A glutamate juts from a helix of the target, a mobilization protein from the Terrabacteria group, placing a negative charge just before a strip of hydrophobic side chains. The binder was an antibody Fv, numbered here sequentially along each chain.

Target sequence: MDQGRSQDNKGLENERRINHLVNLVERSTRTERHLEEHSDISSSENIEHAKQVQRERKDQIENLKNIIAYGDNNSKEKHMKNTEKRFLYAEGYLNNNAHRMDNETFKNAKEKQEHRKEQLDSYR

Starting design: VH: QVQLVQSGAEVKKPGASVKVSCKASGYTRTVNVIHWVRQAPGQGLEWVGWILFNVELIVYAQKFRGRVTMTRDTSISTAYMELSRLRSDDTAVYYCARMLYIDGRLAFALDPWGRGTLVTVSS VL: QAVLTQPPSVSGAPGQRVTISCTGSSSNIGGGYAVHWYQQLPGTAPKLLIYENNKRPSGVPDRFSGSKSGTSASLAITGLQAEDEADYYCQSRGSGGIHTVFGGGTQLTVL

In silico complex, binder last:
């Protein structure tokens, strides 16, 4: 699909990525400092929301680093990292929420986790 | 106003290594891109690479891959460039320079520059 | 060898206009990458003169101007003054947009 885009767009995309990366790092640093300073007076719900946002930012930072450094042609390693991240996130979701899921949804989610585990084992 | 303060001149023998430092002072921004650029006596500017300060993202010029290592210490706002297996043609002034931040974004221009660090490689 | 080609030297009399060319290729300037210019006075570090083709940082007089067209860029200096005697370098990005490339430098002599 993107095979026909010229090489001159690739470098302009990296300029935007570097700026995006710097902005994400600045926001991550500011939020981390805020959490250290205010965690004892904020609600546990607000603290957990801020931590979730920080985890997502850290994932975006790592993804941007890899695209800038290696381009998109490291797809096998990137696919493995993304599959592992999805596995761990969904495992945590199931642990916290299985009691509220209907049987069909739970079985489908467990099957998807088993598939991800098989994929991760195949990257060895 | 941001200033880049570089370490002092070095004299080295062929085969040795040199590590040059570049400290950002007068600066409150937590993230910087620091370039290293060298200039041999009577010659033009030659780009060595850049490092994004607050994460491990480093880009080296092809000519220097395998001999240059760029690092940083965020706690003292200092970037480092180490060049190994020195040769006489590595004699140069080594500058650090910051990627320009203006109007809320990075531009790929270089401002400010450090004063440079003279590295002399001789027997 | 420099990736971007500049004339080794140019000269002009006080009050005149001089231009300094910077010629690249489709892998740098022609790939849509901006051109930046530096002035280096003898014995000093380079100083940013023009960024992003035609923008002047604070403190740079408007007699310095830049332009870019196709695979080439040009620095123009009008009202030439003795203190303009220096080396001038152009800079852009290389293929992939993450490497930096410089011109070979131009020695400007004020007659």
């Amino acid at each position: 699909m993107d095979q026909g885009r010229s090489q001159d767009n690739k470098g302009l995309e990296n300029e935007r990525r570097i700026n995006h990366l710097v902005n994400l790092v600045e926001r991550s640093t500011r939020t981390e400092r805020h959490l250290e300073e205010h965690s004892d007076i904020s609600s546990s719900e607000n603290i957990e929301h801020a931590k979730q946002v920080q985890r997502e930012r850290k994932d975006q930072i790592e993804n941007l680093k890899n695209i800038i450094a290696y381009g998109d042609n490291n797809s096998k390693e990137k696919h493995m990292k993304n599959t592992e991240k999805r596995f761990l996130y969904a495992e945590g979701y199931l642990n916290n929420n299985a009691h509220r899921m209907d049987n069909e949804t739970f079985k489908n989610a467990k099957e998807k986790q088993e598939h991800r585990k098989e994929q991760l084992d195949s990257y060895r | 106003q941001v200033q880049l303060v570089q370490s002092g001149a070095e004299v080295k023998k062929p085969g040795a290594s040199v590590k040059v430092s570049c400290k950002a002072s007068g600066y409150t921004r937590t993230v910087n891109v620091i370039h290293w650029v060298r200039q041999a006596p009577g010659q033009g500017l030659e780009w060595v690479g850049w490092i994004l300060f607050n994460v491990e993202l480093i880009v080296y010029a092809q000519k220097f891959r395998g001999r240059v290592t760029m690092t940083r210490d965020t706690s003292i706002s200092t970037a480092y460039m180490e060049l190994s297996r020195l040769r006489s043609d590595d004699t140069a002034v080594y500058y650090c320079a910051r990627m320009l931040y203006i109007d809320g974004r990075l531009a790929f221009a270089l401002d400010p520059w450090g004063r440079g660090t003279l590295v002399t490689v001789s027997s | 060898q420099a990736v971007l080609t500049q004339p080794p030297s140019v000269s002009g009399a006080p009050g005149q206009r001089v231009t300094i060319s910077c010629t690249g290729s489709s892998s740098n300037i022609g790939g849509g990458y901006a051109v930046h210019w530096y002035q280096q006075l003898p014995g000093t570090a380079p100083k940013l003169l023009i960024y992003e083709n035609n923008k002047r940082p604070s403190g740079v007089p408007d007699r310095f101007s830049g332009s870019k067209s196709g695979t080439s860029a040009s620095l123009a200096i009008t009202g030439l003054q003795a203190e303009d005697e220096a080396d001038y370098y152009c800079q852009s990005r290389g293929s992939g947009g993450i490497h930096t490339v410089f011109g070979g430098g131009t020695q400007l002599t004020v007659l």

All structures and binding changes were computed predictions, not measurements.

At the start, that glutamate, target E15, formed a salt bridge with light R93. Heavy-chain loops covered the strip of target I18, L21, V22 and V25, while heavy R29 paired with target E26.

The first variant combined heavy V to I at position 33 with light I to T at position 98, which together appeared to favor predicted binding. The longer heavy I33 just reached target I18 and V22, while light T98 kept target N14 but let go of I68. A like-charge approach between light E52 and target E15 also disappeared. Either substitution could have helped, and both entered the running best.

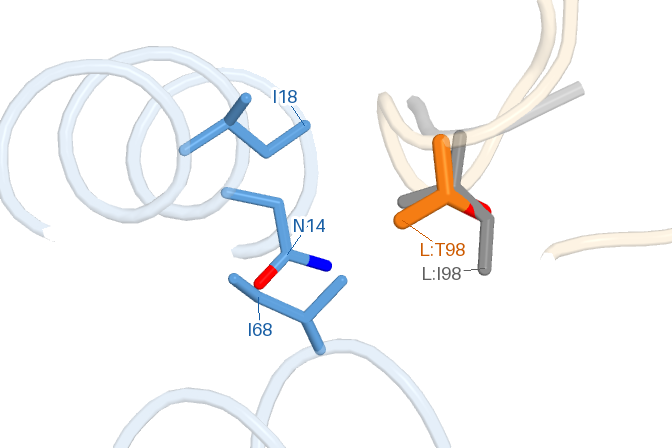
Light I to T at position 98 beside target N14, I18 and I68, with the old side chain gray, the new one orange and target residues blue. These views use one predicted model apiece and draw its polar contacts as dashes; the text counts only contacts that most of the models share.

With light S to R at position 26 and G to L at position 97, predicted affinity diminished versus the running best. Light R26 found no steady partner. Light L97 leaned on target N14, but its neighbors G96 and T98 lost their contacts with that residue, suggesting that leucine crowded the loop.

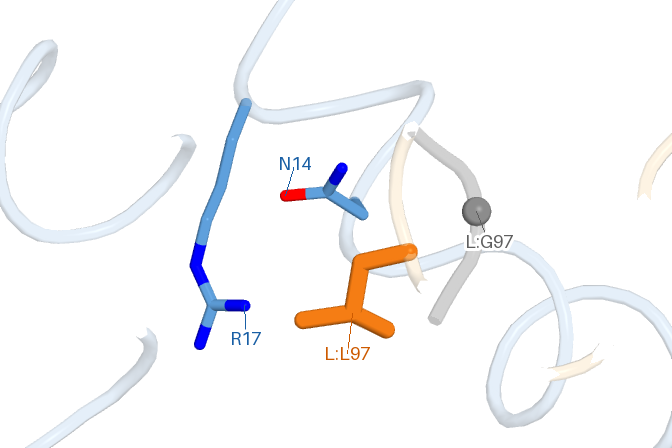
Light G to L at position 97 near target N14 and R17, with the old binder overlaid on the new pose.

Changing light S to Y at position 26 and G to N at position 96 did not appreciably alter modelled affinity. Light Y26 gave up only a faint contact with target D8. Light N96 kept the hydrogen bond to target N14, which used the binder's backbone rather than its side chain.

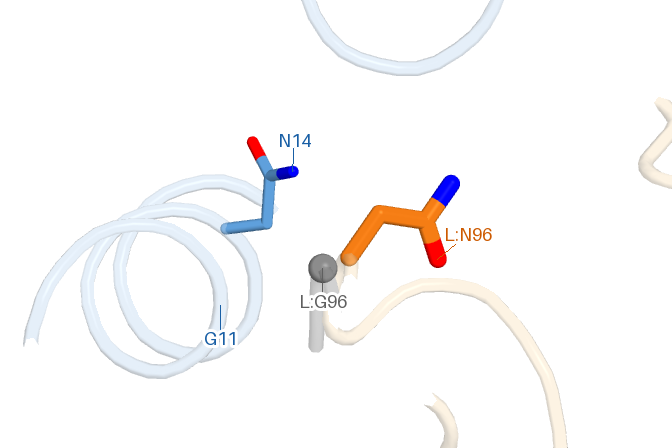
Light G to N at position 96 beside target G11 and N14.

Heavy L to K at position 106 with light R to Y at position 93 was expected to weaken binding. The leucine had nestled against target I18, N19 and V22, with a backbone hydrogen bond to N19; lysine retained only V22. Poorer hydrophobic coverage was a plausible cause, though the light substitution also removed the salt bridge to target E15.

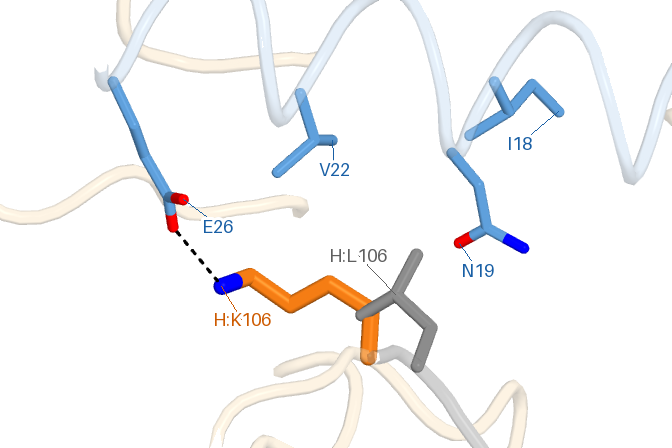
Heavy L to K at position 106 with target I18, N19, V22 and E26.

Taken together, heavy I to Y at position 33 and F to Y at position 108 appeared to disfavor binding in the prediction. Heavy F108 had rested on target E15 and I18, whereas Y108 made no steady contact and heavy Y33 only grazed target I18. The antibody adopted a different pose, perhaps because the larger, more polar side chains fitted poorly.

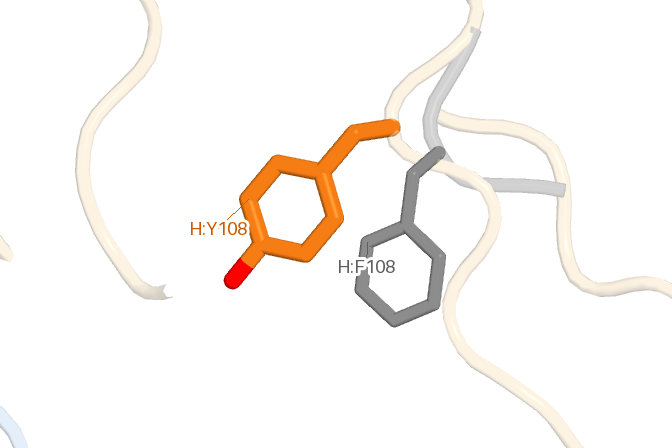
Heavy F to Y at position 108, with the old binder overlaid on the new pose.

For light Y to H at position 33, computed affinity improved over the running best. Histidine preserved the ring's contacts with target G11, L12 and E15 and added a hydrogen bond to E15. Its ring nitrogens can donate to a carboxylate, which likely explained the gain, even as heavy W50 slipped off target I18. The substitution was carried forward.

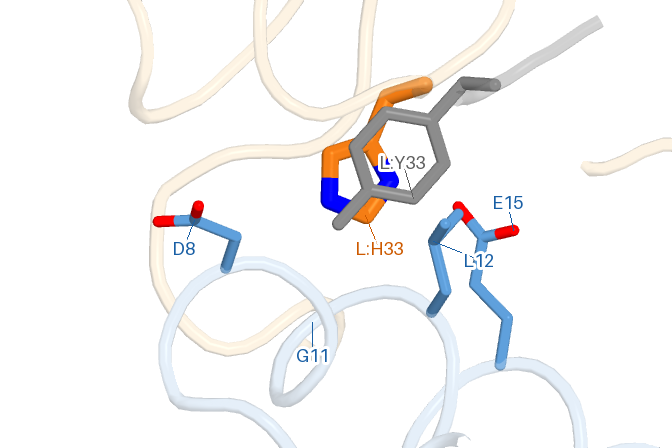
Light Y to H at position 33 among target D8, G11, L12 and E15.

Substituting light R to G at position 93 and T to N at position 98 left predicted affinity about the same. By then the arginine only skimmed target E15 and I18, so there was probably little to lose. Light N98 traded packing against target N14 and I68 for a hydrogen bond to the I68 backbone.

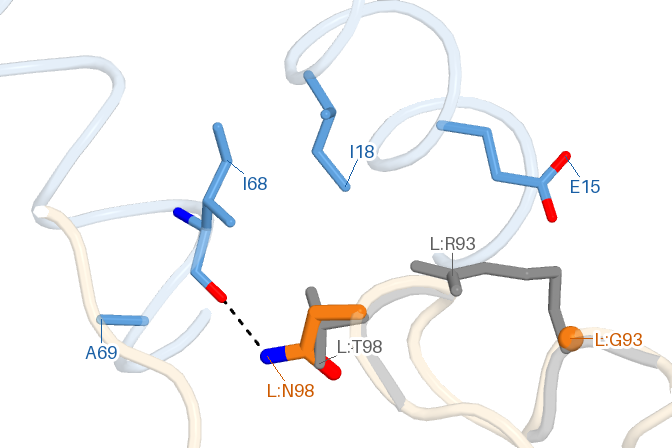
Light T to N at position 98 and R to G at position 93 near target E15, I18 and I68, with the old binder overlaid on the new pose.

Heavy F to P at position 53 with light G to N at position 96 was expected to improve binding. Their own contacts did not explain it: heavy position 53 still had no steady partner, and light N96 kept its backbone bond to target N14. Elsewhere, heavy W50 regained target I18 and light R93 settled against target E15. Proline may have shaped its loop favorably, but it was never tested alone. Both substitutions joined the running best.

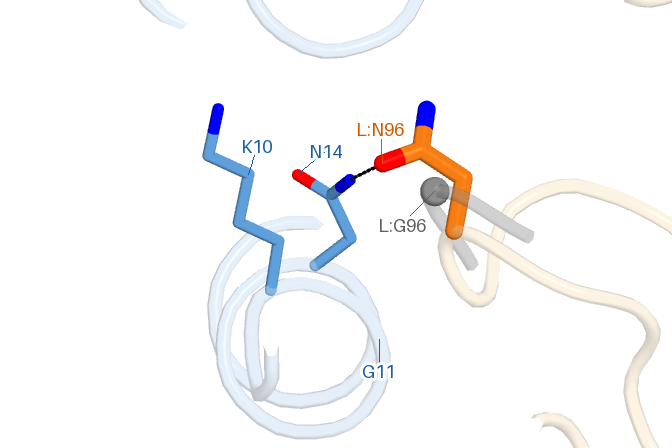
Light G to N at position 96 beside target K10, G11 and N14.

As a pair, heavy V to W at position 55 and light G to M at position 31 appeared to strongly disfavor predicted binding. Valine had fitted against target V25, I61 and K65; tryptophan lost the K65 packing but kept the backbone hydrogen bond. Light M31 reached target D8, the pose shifted, and heavy N54 left target V25. Added bulk at either position may have displaced the antibody.

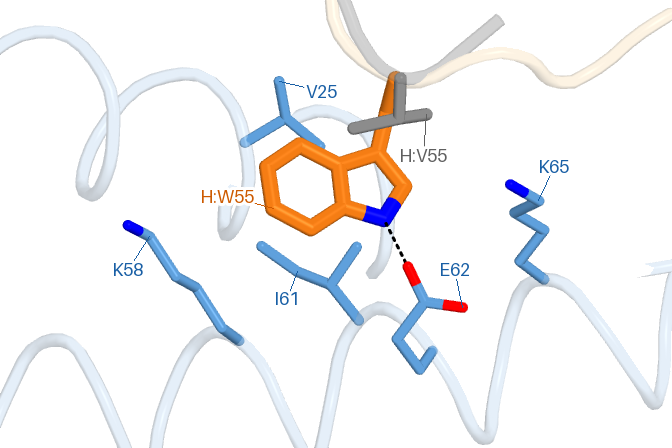
Heavy V to W at position 55 near target V25, I61 and K65, with the old binder overlaid on the new pose.

With heavy V to E at position 55 and L to V at position 57, modelled affinity was retained. Glutamate still lay against target V25 and I61, presumably through its methylene groups, but lost K65. Heavy V57 kept target K65 and exchanged I68 for L21, while light T98 picked up target I68, possibly compensating.

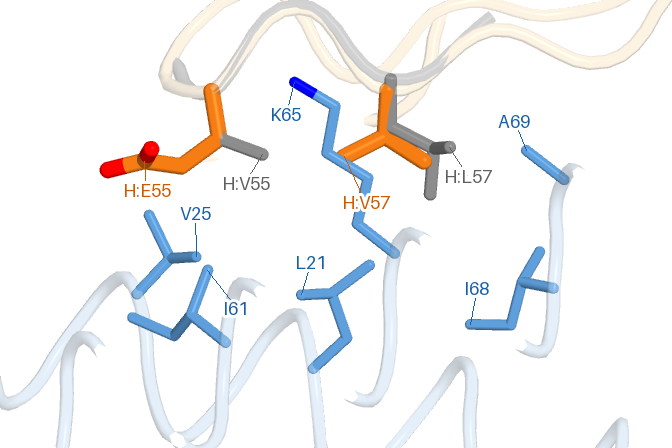
Heavy V to E at position 55 and L to V at position 57 among target L21, V25, I61, K65 and I68.

Changing heavy T to Q at position 30 and V to D at position 59 decreased predicted affinity. Glutamine made only glancing contacts, as threonine had. Aspartate lost valine's slight touch on target I68, and heavy W50 came away from target I18 and I68. A charge beside this hydrophobic patch may have been unwelcome.

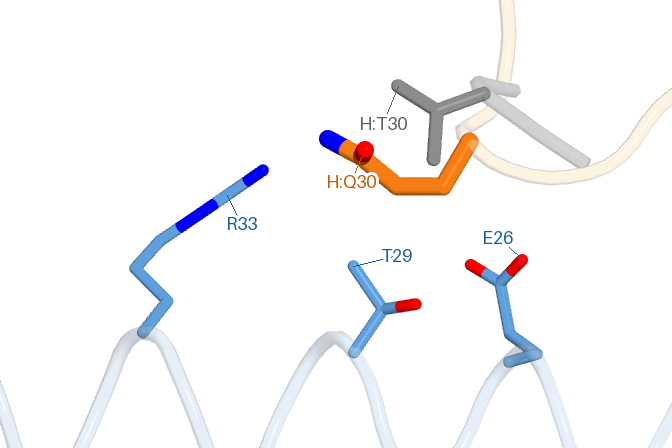
Heavy T to Q at position 30 beside target E26, T29 and R33.

Heavy R to K at position 105 with L to Y at position 106 was expected to weaken binding. Lysine brushed target N19 much as arginine had. Tyrosine kept the backbone bond to target N19 but packed against V22 instead of I18 and N19, while heavy Y101 lost target V22 and N23. The new ring may have competed with heavy Y101 for space.

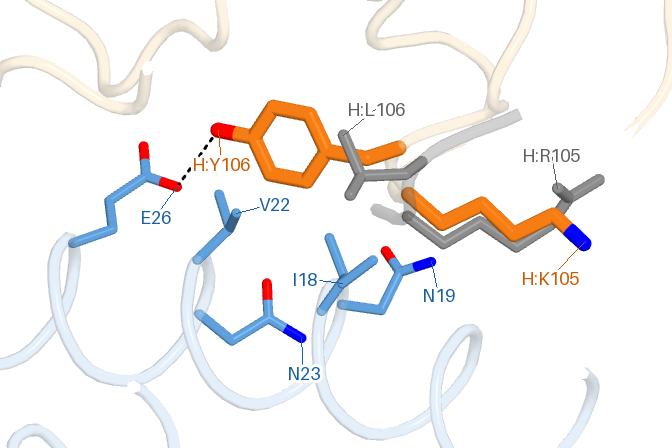
Heavy L to Y at position 106 and R to K at position 105 with target I18, N19, V22 and N23.

Taken together, light R to F at position 93 and T to I at position 98 appeared binding-neutral in the prediction. Phenylalanine loosened the contact with target E15, while isoleucine added target I68 and light S95 gained a backbone hydrogen bond with target G11. These small changes may have cancelled.

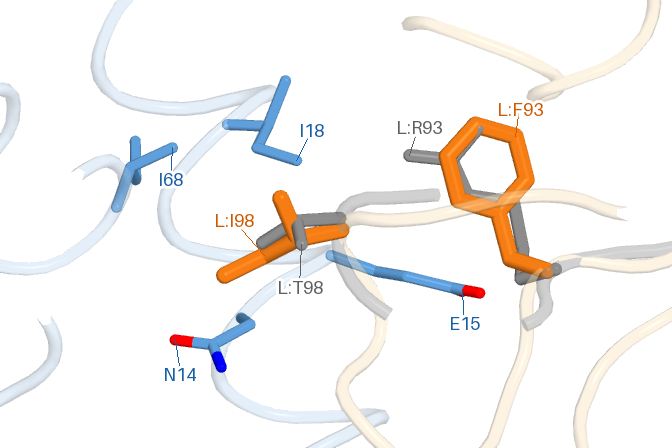
Light T to I at position 98 and R to F at position 93 near target N14, E15, I18 and I68.

For light R to T at position 93, computed affinity matched the running best. Threonine stayed against target E15 and hydrogen-bonded to it, suggesting that a positive charge was unnecessary here.

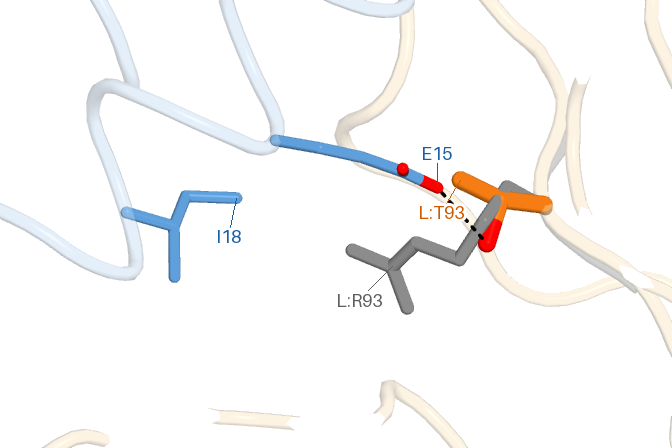
Light R to T at position 93 beside target E15 and I18.

Within the heavy chain, R to S at position 105 did not alter predicted affinity. Both residues only grazed target N19, so the long charged side chain probably contributed little. Heavy V31 lost target V22 without evident cost.

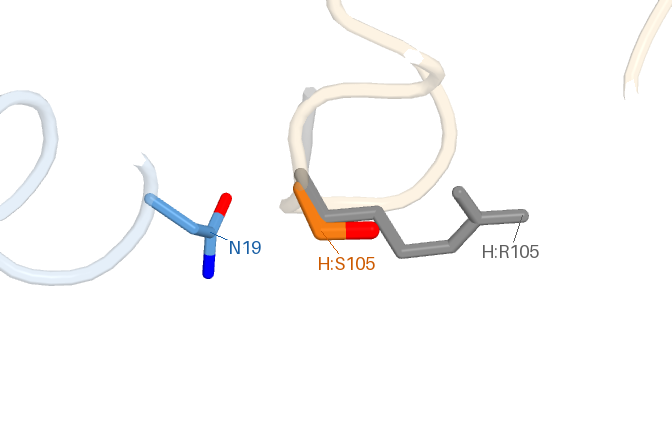
Heavy R to S at position 105 beside target N19.

Light R to I at position 93 with T to I at position 98 was expected to leave binding as it was. Light I93 maintained the packing against target E15 without a charge, and light I98 again reached target I68 with no net benefit.

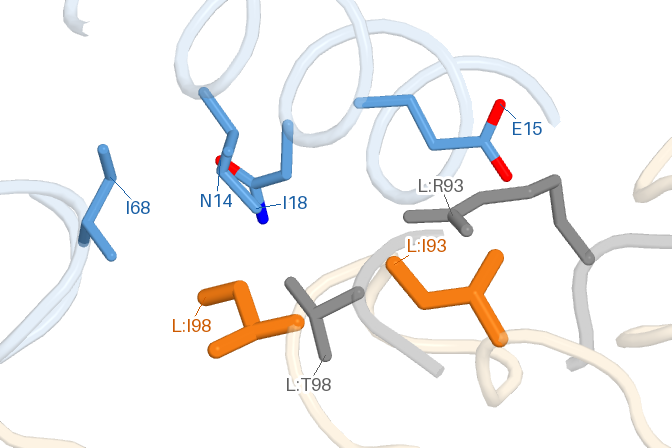
Light T to I at position 98 and R to I at position 93 near target N14, E15, I18 and I68.

In combination, heavy N to E at position 54 and light N to S at position 96 appeared neutral for modelled binding. Heavy E54 still rested on target V25, and light S96 preserved the backbone bond to target N14, as glycine and asparagine had.

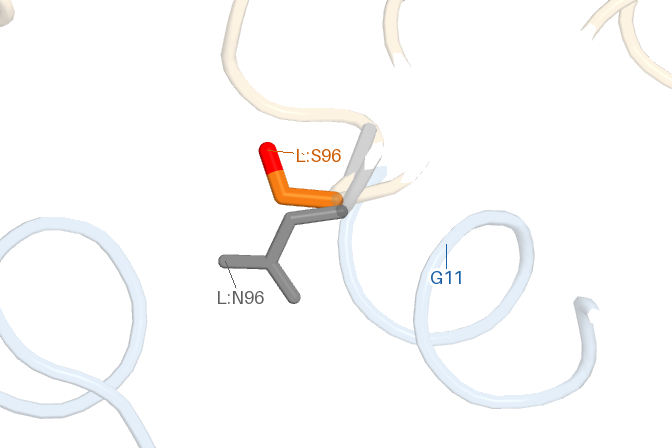
Light N to S at position 96 near target G11, with the old binder overlaid on the new pose.

The eighth variant was the best overall, with predicted binding far better than the start, although its modelled interface was only moderately confident. Its heavy chain carried V to I at position 33 and F to P at position 53. Its light chain carried Y to H at position 33, G to N at position 96 and I to T at position 98.

Final design: VH: QVQLVQSGAEVKKPGASVKVSCKASGYTRTVNIIHWVRQAPGQGLEWVGWILPNVELIVYAQKFRGRVTMTRDTSISTAYMELSRLRSDDTAVYYCARMLYIDGRLAFALDPWGRGTLVTVSS VL: QAVLTQPPSVSGAPGQRVTISCTGSSSNIGGGHAVHWYQQLPGTAPKLLIYENNKRPSGVPDRFSGSKSGTSASLAITGLQAEDEADYYCQSRGSNGTHTVFGGGTQLTVL

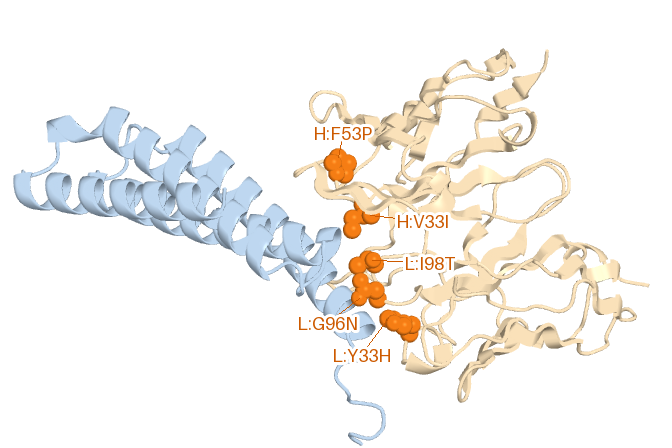
The whole final complex, with the target pale blue, the binder pale orange and side chains that differ from the start as orange spheres.

For this target, the predictions favored hydrophobic coverage of the helical strip: heavy L106 and F108 on target I18, with compact heavy I33 and V55 against target V22 and V25, respectively. At target E15, they preferred a hydrogen-bonding histidine to tyrosine at light position 33. The salt bridge from heavy R29 to target E26 remained in the final design but was never tested.

Light position 93 accepted varied side chains, heavy position 105 tolerated serine, and light position 96 held target N14 through its backbone. The things to avoid, all inferred from paired substitutions, were tyrosine at heavy positions 33, 106 and 108, charge at heavy positions 59 and 106, and large increases in bulk at heavy position 55 or light positions 31 and 97.